Designing a minibinder against a bacterial acylphosphatase

A tryptophan on a helix is the most distinctive residue of this site on acylphosphatase from an Elusimicrobiota bacterium. The site also offers a glycine-containing loop, other aromatic rings and charges of both signs. The binder is a helical miniprotein of 91 residues. All structures and binding outcomes here are computed estimates, and none has been measured.

Target sequence: MGETLICVRIIVKGRVQGIGYRWFVQEIAQQENICGYVKNNIDGSVEIVAESYQKTNIDRFIQRIKTEHDYAIIKDIEVQPLPPKNYKNFKILF

Starting binder sequence: MKKYLKKIIKRIKKLKLSKKTKKLLKKLIKLLAEKGLEEIKKDPEARDKFIGLLGLIMREVRKINPDFVLEEKDKKAKNVSFDEFLKKLFN

Predicted complex (target, then binder):
Amino acid sequence: MGETLICVRIIVKGRVQGIGYRWFVQEIAQQENICGYVKNNIDGSVEIVAESYQKTNIDRFIQRIKTEHDYAIIKDIEVQPLPPKNYKNFKILF
Amino acid sequence: MKKYLKKIIKRIKKLKLSKKTKKLLKKLIKLLAEKGLEEIKKDPEARDKFIGLLGLIMREVRKINPDFVLEEKDKKAKNVSFDEFLKKLFN
């Protein structure tokens, strides 16, 4: 019985591109020990994959990316489970 | 215009910054040195990176010195919003 790795896809909708949001998300992920990635989708949303052994870290990460960016206007956040992939770090994808 | 950015960076350097914030500042300075402000204005990804790095730095600066202002013209220092500063910088 080992630790269970938890992975989620998070889609952030609103005014979230072109304002440095991906670098902000990466910083929060590092602070919360989240692995995965963040990227801008063509439809204007931001896609995040967040992986951790600690669900509380993922919950805190989601709350912080939702509330702590001064310029983002977040209209919706969708969270869906994903199979784990054992990410080693948290990267910005382009 | 570049003069104001250099003054802001000098003022930030005088603060007791965390190790992580110093690394962010080094990345911002490297971006400016490699591309220059005019090329950053033209390249949406470079602009986004610049805004992201500066925003993170200013978030930490406000924790250290809540009265830090982005623009110090005259003796009547104004608290210019980050958005207003970016508009002046990138015009």

The binder's fourth helix supplies much of the starting interface, meeting the target's G18–G20 loop and the helix carrying R22, W23, F24 and E27. The binder's second helix reaches target E27 and Q30, and its fifth rests against target Y71.

Binder change E45F, in the fourth helix, is predicted to bind far worse than the starting design. The glutamate forms a salt bridge with target R22 and lies against target F94, whereas the variant has no reliably modelled binding mode. A ring might seem a good neighbour for F94, but it apparently cannot replace the charge pair.

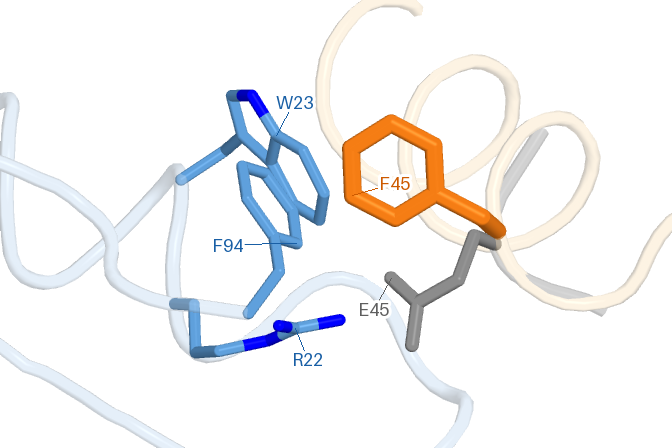
Binder E45F overlaid on the earlier pose, with the old side chain in gray, the new one in orange, and target R22, W23 and F94 in blue. These views use one predicted model apiece and draw its polar contacts as dashes; the text counts only contacts that most of the models share.

L56K, further along the same helix, brings a large predicted loss. The leucine rests against target W23, F24 and E27, and with lysine the binder cannot be placed with confidence. Although lysine could in principle pair with E27, its charge may be costly so close to the aromatic rings.

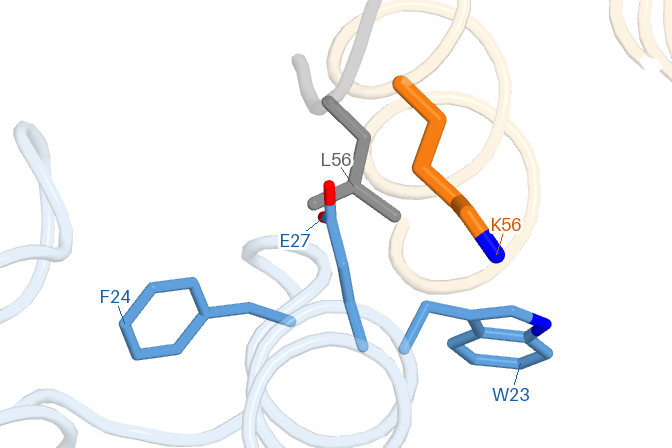
Binder L56K with target W23, F24 and E27.

Lengthening a binder acid with D48E is predicted to destabilize the complex severely. The aspartate touches target G18 and W23, hydrogen bonds to the backbone of I19 and G20, and pairs with R22. The glutamate variant has no dependable pose despite keeping the charge, which suggests that an extra methylene puts the carboxylate out of register with the loop.

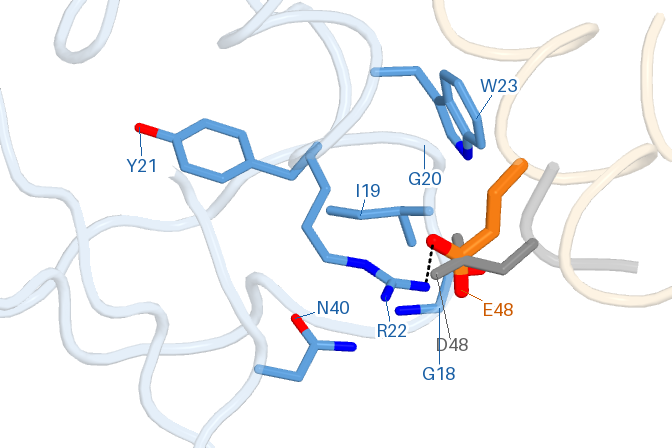
Binder D48E with target G18 through W23 and N40.

With E45Y in the binder, predicted binding is much weaker. The model no longer settles on a convincing arrangement once the glutamate beside target R22 and F94 is replaced. Tyrosine adds a hydroxyl but is neutral like phenylalanine, so both results point to a need for the charge, or to a poor fit for bulky rings.

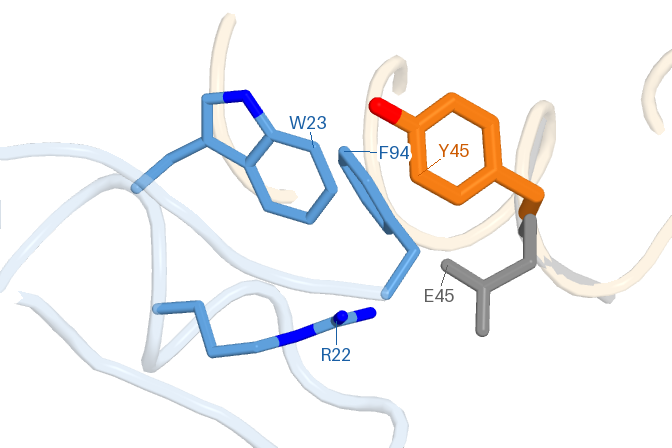
Binder E45Y overlaid on the earlier pose, beside target R22, W23 and F94.

G52K, also in the binder's fourth helix, is predicted to weaken binding sharply. The glycine only grazes target G20 and W23, and lysine leaves the docking uncertain. The helix probably passes too close to the target here to accommodate a long side chain.

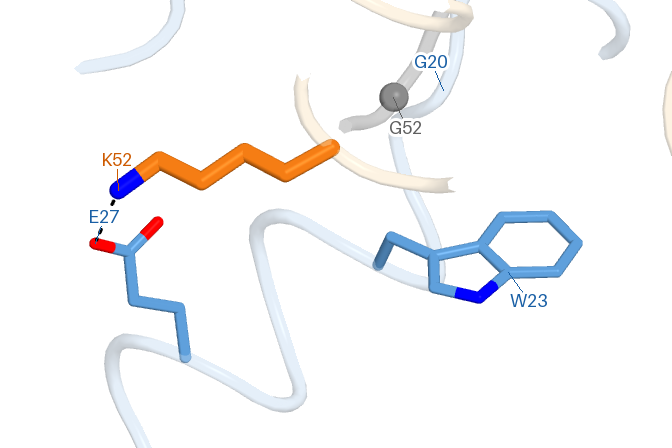
Binder G52K with target G20, W23 and E27.

K20R, in the binder's second helix, is predicted to bind better and is carried forward in the best design so far. Like lysine, arginine lies against target E27, forms a salt bridge with it and hydrogen bonds to Q30. Its broader charged group may offer better geometry, but the contacts themselves do not explain the gain.

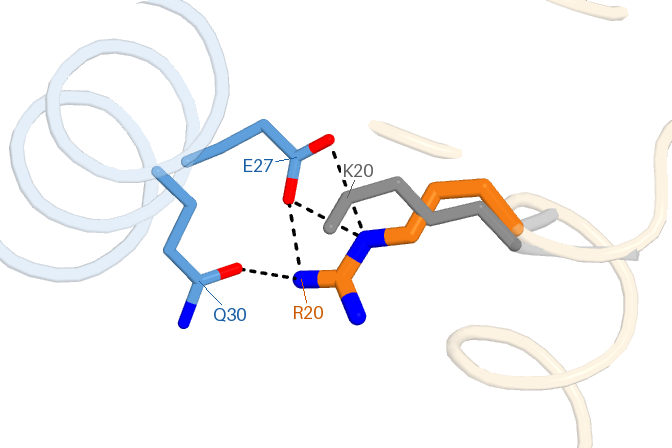
Binder K20R with target E27 and Q30.

At the same position, R20I gives a large predicted loss against the new best design. Isoleucine merely brushes target E27, losing both the salt bridge and the hydrogen bond to Q30. A short, branched hydrocarbon seems to lack the reach and polarity that these partners call for.

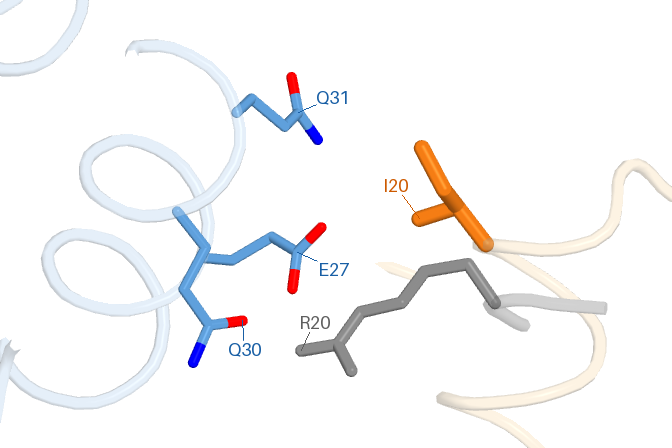
Binder R20I with target E27, Q30 and Q31.

Removing a binder side chain with D48G is predicted to weaken binding greatly. Glycine has no carboxylate to offer the backbone of target I19 and G20 or the charge of R22, and no trustworthy pose emerges. This suggests that the aspartate helps to locate the whole binder.

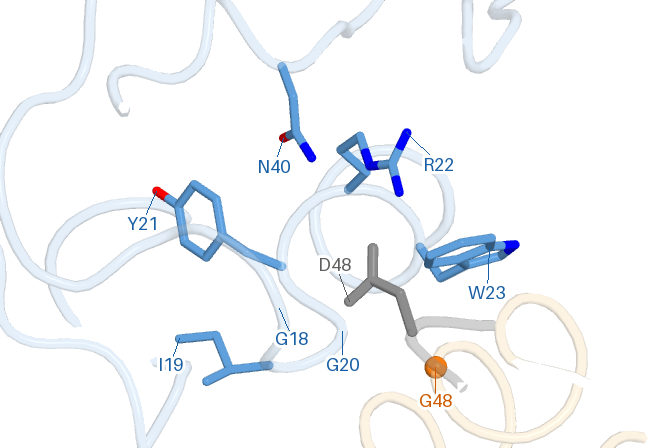
Binder D48G with target G18 through W23 and N40.

The D48W variant is predicted to bind far worse. The aspartate's network with the target's G18–G20 loop and R22 gives way to an ill-defined complex. An indole cannot accept hydrogen bonds as a carboxylate does, and taken with glutamate and glycine, it implies that both size and charge matter here.

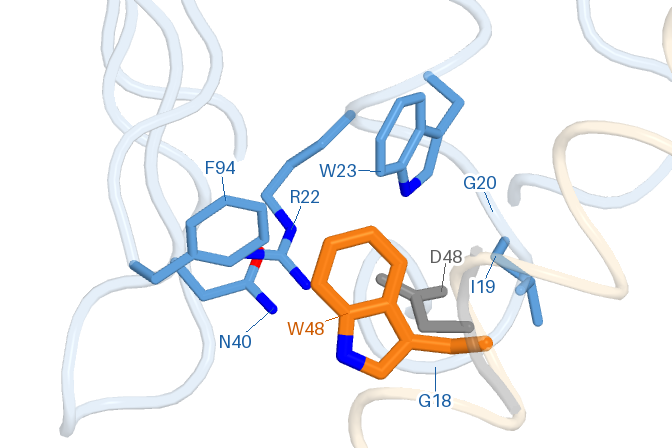
Binder D48W overlaid on the earlier pose, near target G18, I19, G20, R22, W23, N40 and F94.

Reversing a charge on the binder's fourth helix with R59E produces a large predicted loss. The arginine forms a salt bridge with target E68 but sits near the like charge of target R64. Glutamate might have paired with R64, yet it makes no lasting contact with the target, perhaps because it is shorter and is repelled by E68.

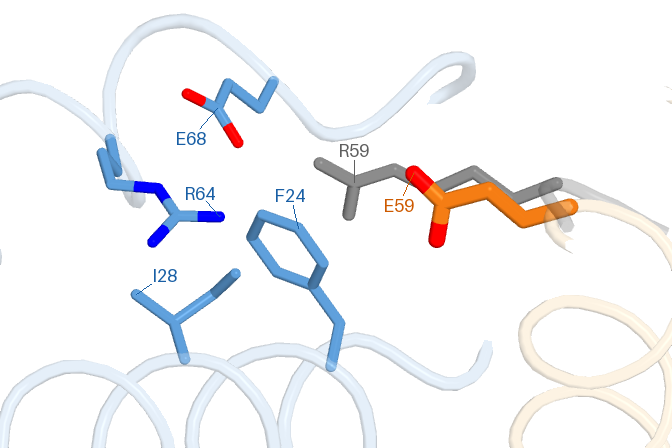
Binder R59E with target F24, I28, R64 and E68.

L56K, now made in the binder carrying R20, is again predicted to destabilize the complex badly. The leucine sits against target F24 and E27 in this design, and lysine once more leaves the placement unresolved. The gain at position 20 evidently does not make a lysine here tolerable.

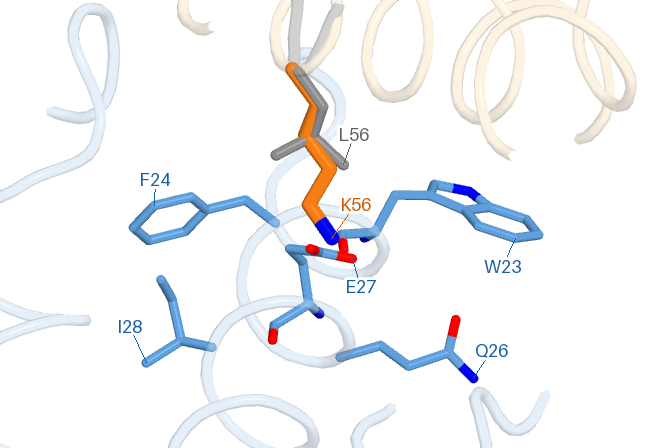
Binder L56K overlaid on the earlier pose, with target W23, F24, Q26, E27 and I28.

Predicted binding is much weaker with binder change R59F. The salt bridge to target E68 disappears, and the ring finds no consistent partner, even with target F24 nearby. Relieving the repulsion from R64 is apparently not enough, and both replacements argue for a long, positive side chain.

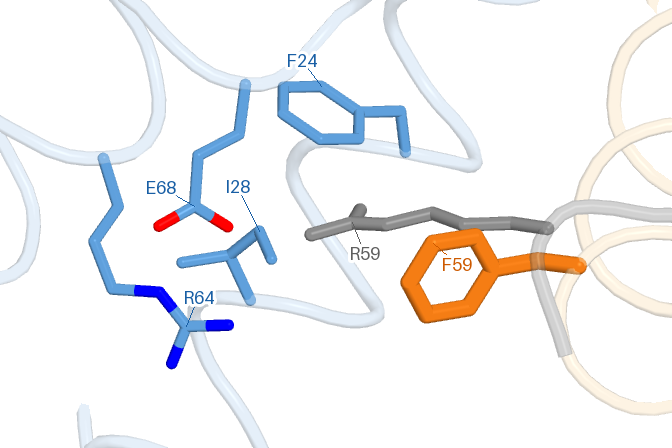
Binder R59F with target F24, I28, R64 and E68.

R20L, back in the binder's second helix, is predicted to bind far worse. Leucine makes only glancing contact with target E27, where arginine pairs with that acid and bonds to Q30. Since leucine and isoleucine fare alike, the missing charge and hydrogen bonding are a likelier cause than branching.

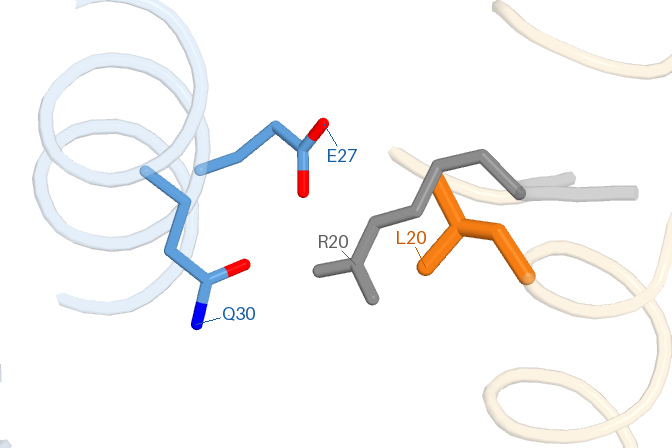
Binder R20L with target E27 and Q30.

D83E, in the binder's fifth helix, leaves predicted binding about the same, and the aspartate stays. Either acid rests against target Y71. This contact seems indifferent to an extra methylene, in contrast to the same change at binder position 48.

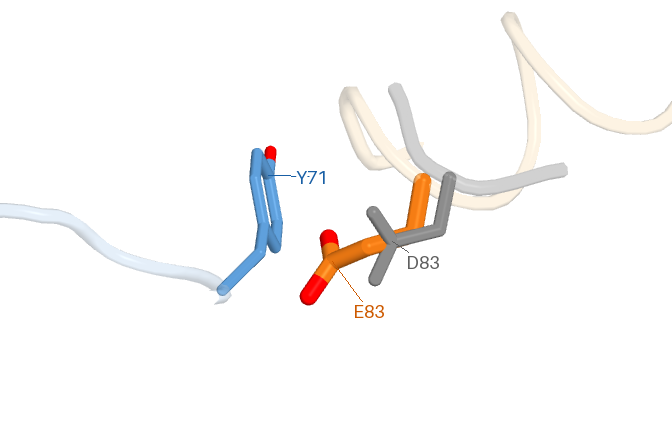
Binder D83E with target Y71.

Binder change L56N is predicted to strengthen binding, and it joins R20 in the best design so far. Leucine touches target F24 and E27, while asparagine keeps the E27 contact and hydrogen bonds to the backbone of W23. A compact, neutral amide may suit this partly polar spot in a way that the long, charged lysine does not.

Other contacts shift too. Binder I51 now meets target G20, and binder R59 lies against F24, trades its salt bridge with E68 for one with D70, and is no longer close to R64. The predicted gain may owe as much to this resettling as to the new hydrogen bond.

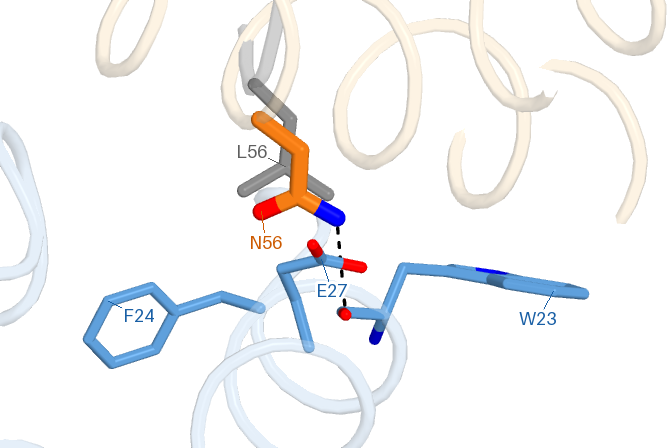
Binder L56N with target W23, F24 and E27.

With Y4F, in the binder's first helix, predicted binding is essentially unchanged, and the change is not kept. Neither ring is in regular contact with the target, so the hydroxyl has no obvious role at the interface. Binder I51 loses its contact with target G20 at no evident cost.

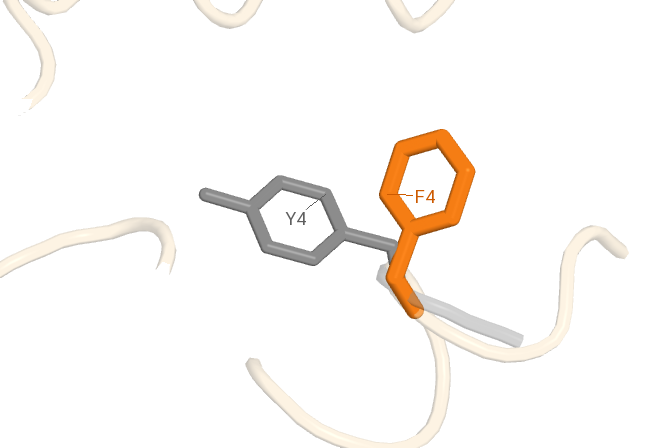
Binder Y4F, with no target residue close enough to be drawn.

K49M, in the binder's fourth helix, is predicted to bind about as well as the best design so far, so the lysine remains. Both side chains lean on target W23, which suggests that the lysine contributes through its hydrocarbon stem more than its charge. Elsewhere, binder E60 loses a hydrogen bond to target Q31 and binder K63 is no longer near the like charge of target R64, effects that may offset each other.

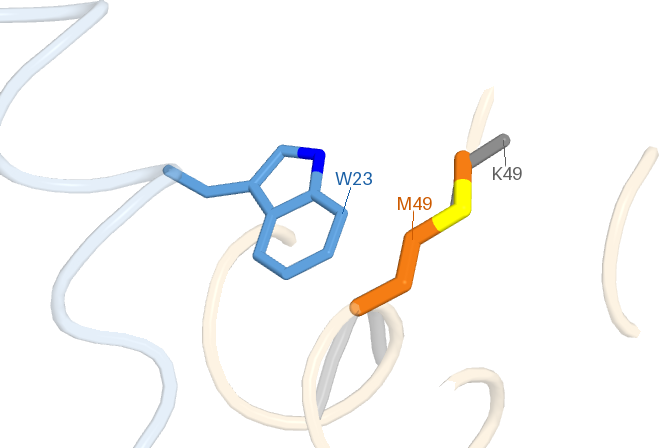
Binder K49M with target W23.

The best design overall carries K20R and L56N. It is predicted to bind far better than the starting design, and its interface is modelled with confidence.

Final binder sequence: MKKYLKKIIKRIKKLKLSKRTKKLLKKLIKLLAEKGLEEIKKDPEARDKFIGLLGNIMREVRKINPDFVLEEKDKKAKNVSFDEFLKKLFN

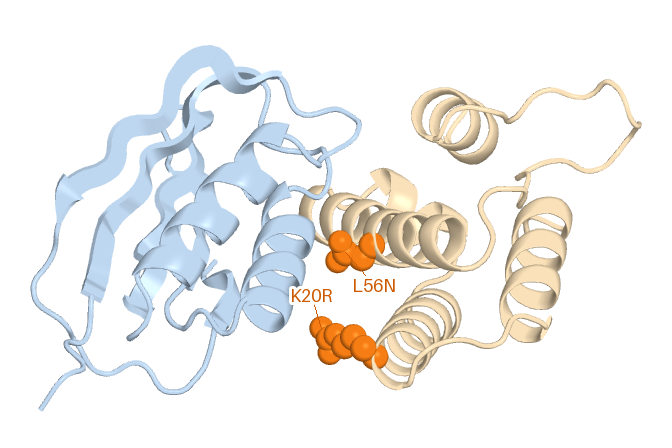
The whole final complex, with the target in pale blue, the binder in pale orange, and the changed binder side chains R20 and N56 as orange spheres.

The predictions favor a binder that presents aspartate at position 48 to the backbone of target I19 and G20 and to R22, with glutamate at 45 also pairing with R22. Along the target's helix, they favor glycine over lysine at binder position 52 and asparagine at 56, where it can bond to the backbone of W23. Arginine is preferred at binder position 20, facing target E27, although its hydrogen bond to Q30 is absent from the final model. It is also preferred at 59, where it spans target F24 and D70.

Binder I51 covers target I19 and G20, and binder F82, D83 and L86 gather around target Y71, though of these only position 83 is varied. Either acid serves there, just as lysine or methionine serves at 49 against target W23. The changes to avoid, by these predictions, are a longer acid, a glycine or a bulky ring at 48, aromatic rings at 45, lysine at 52 or 56, hydrophobic replacements for either arginine, and a reversed charge at 59.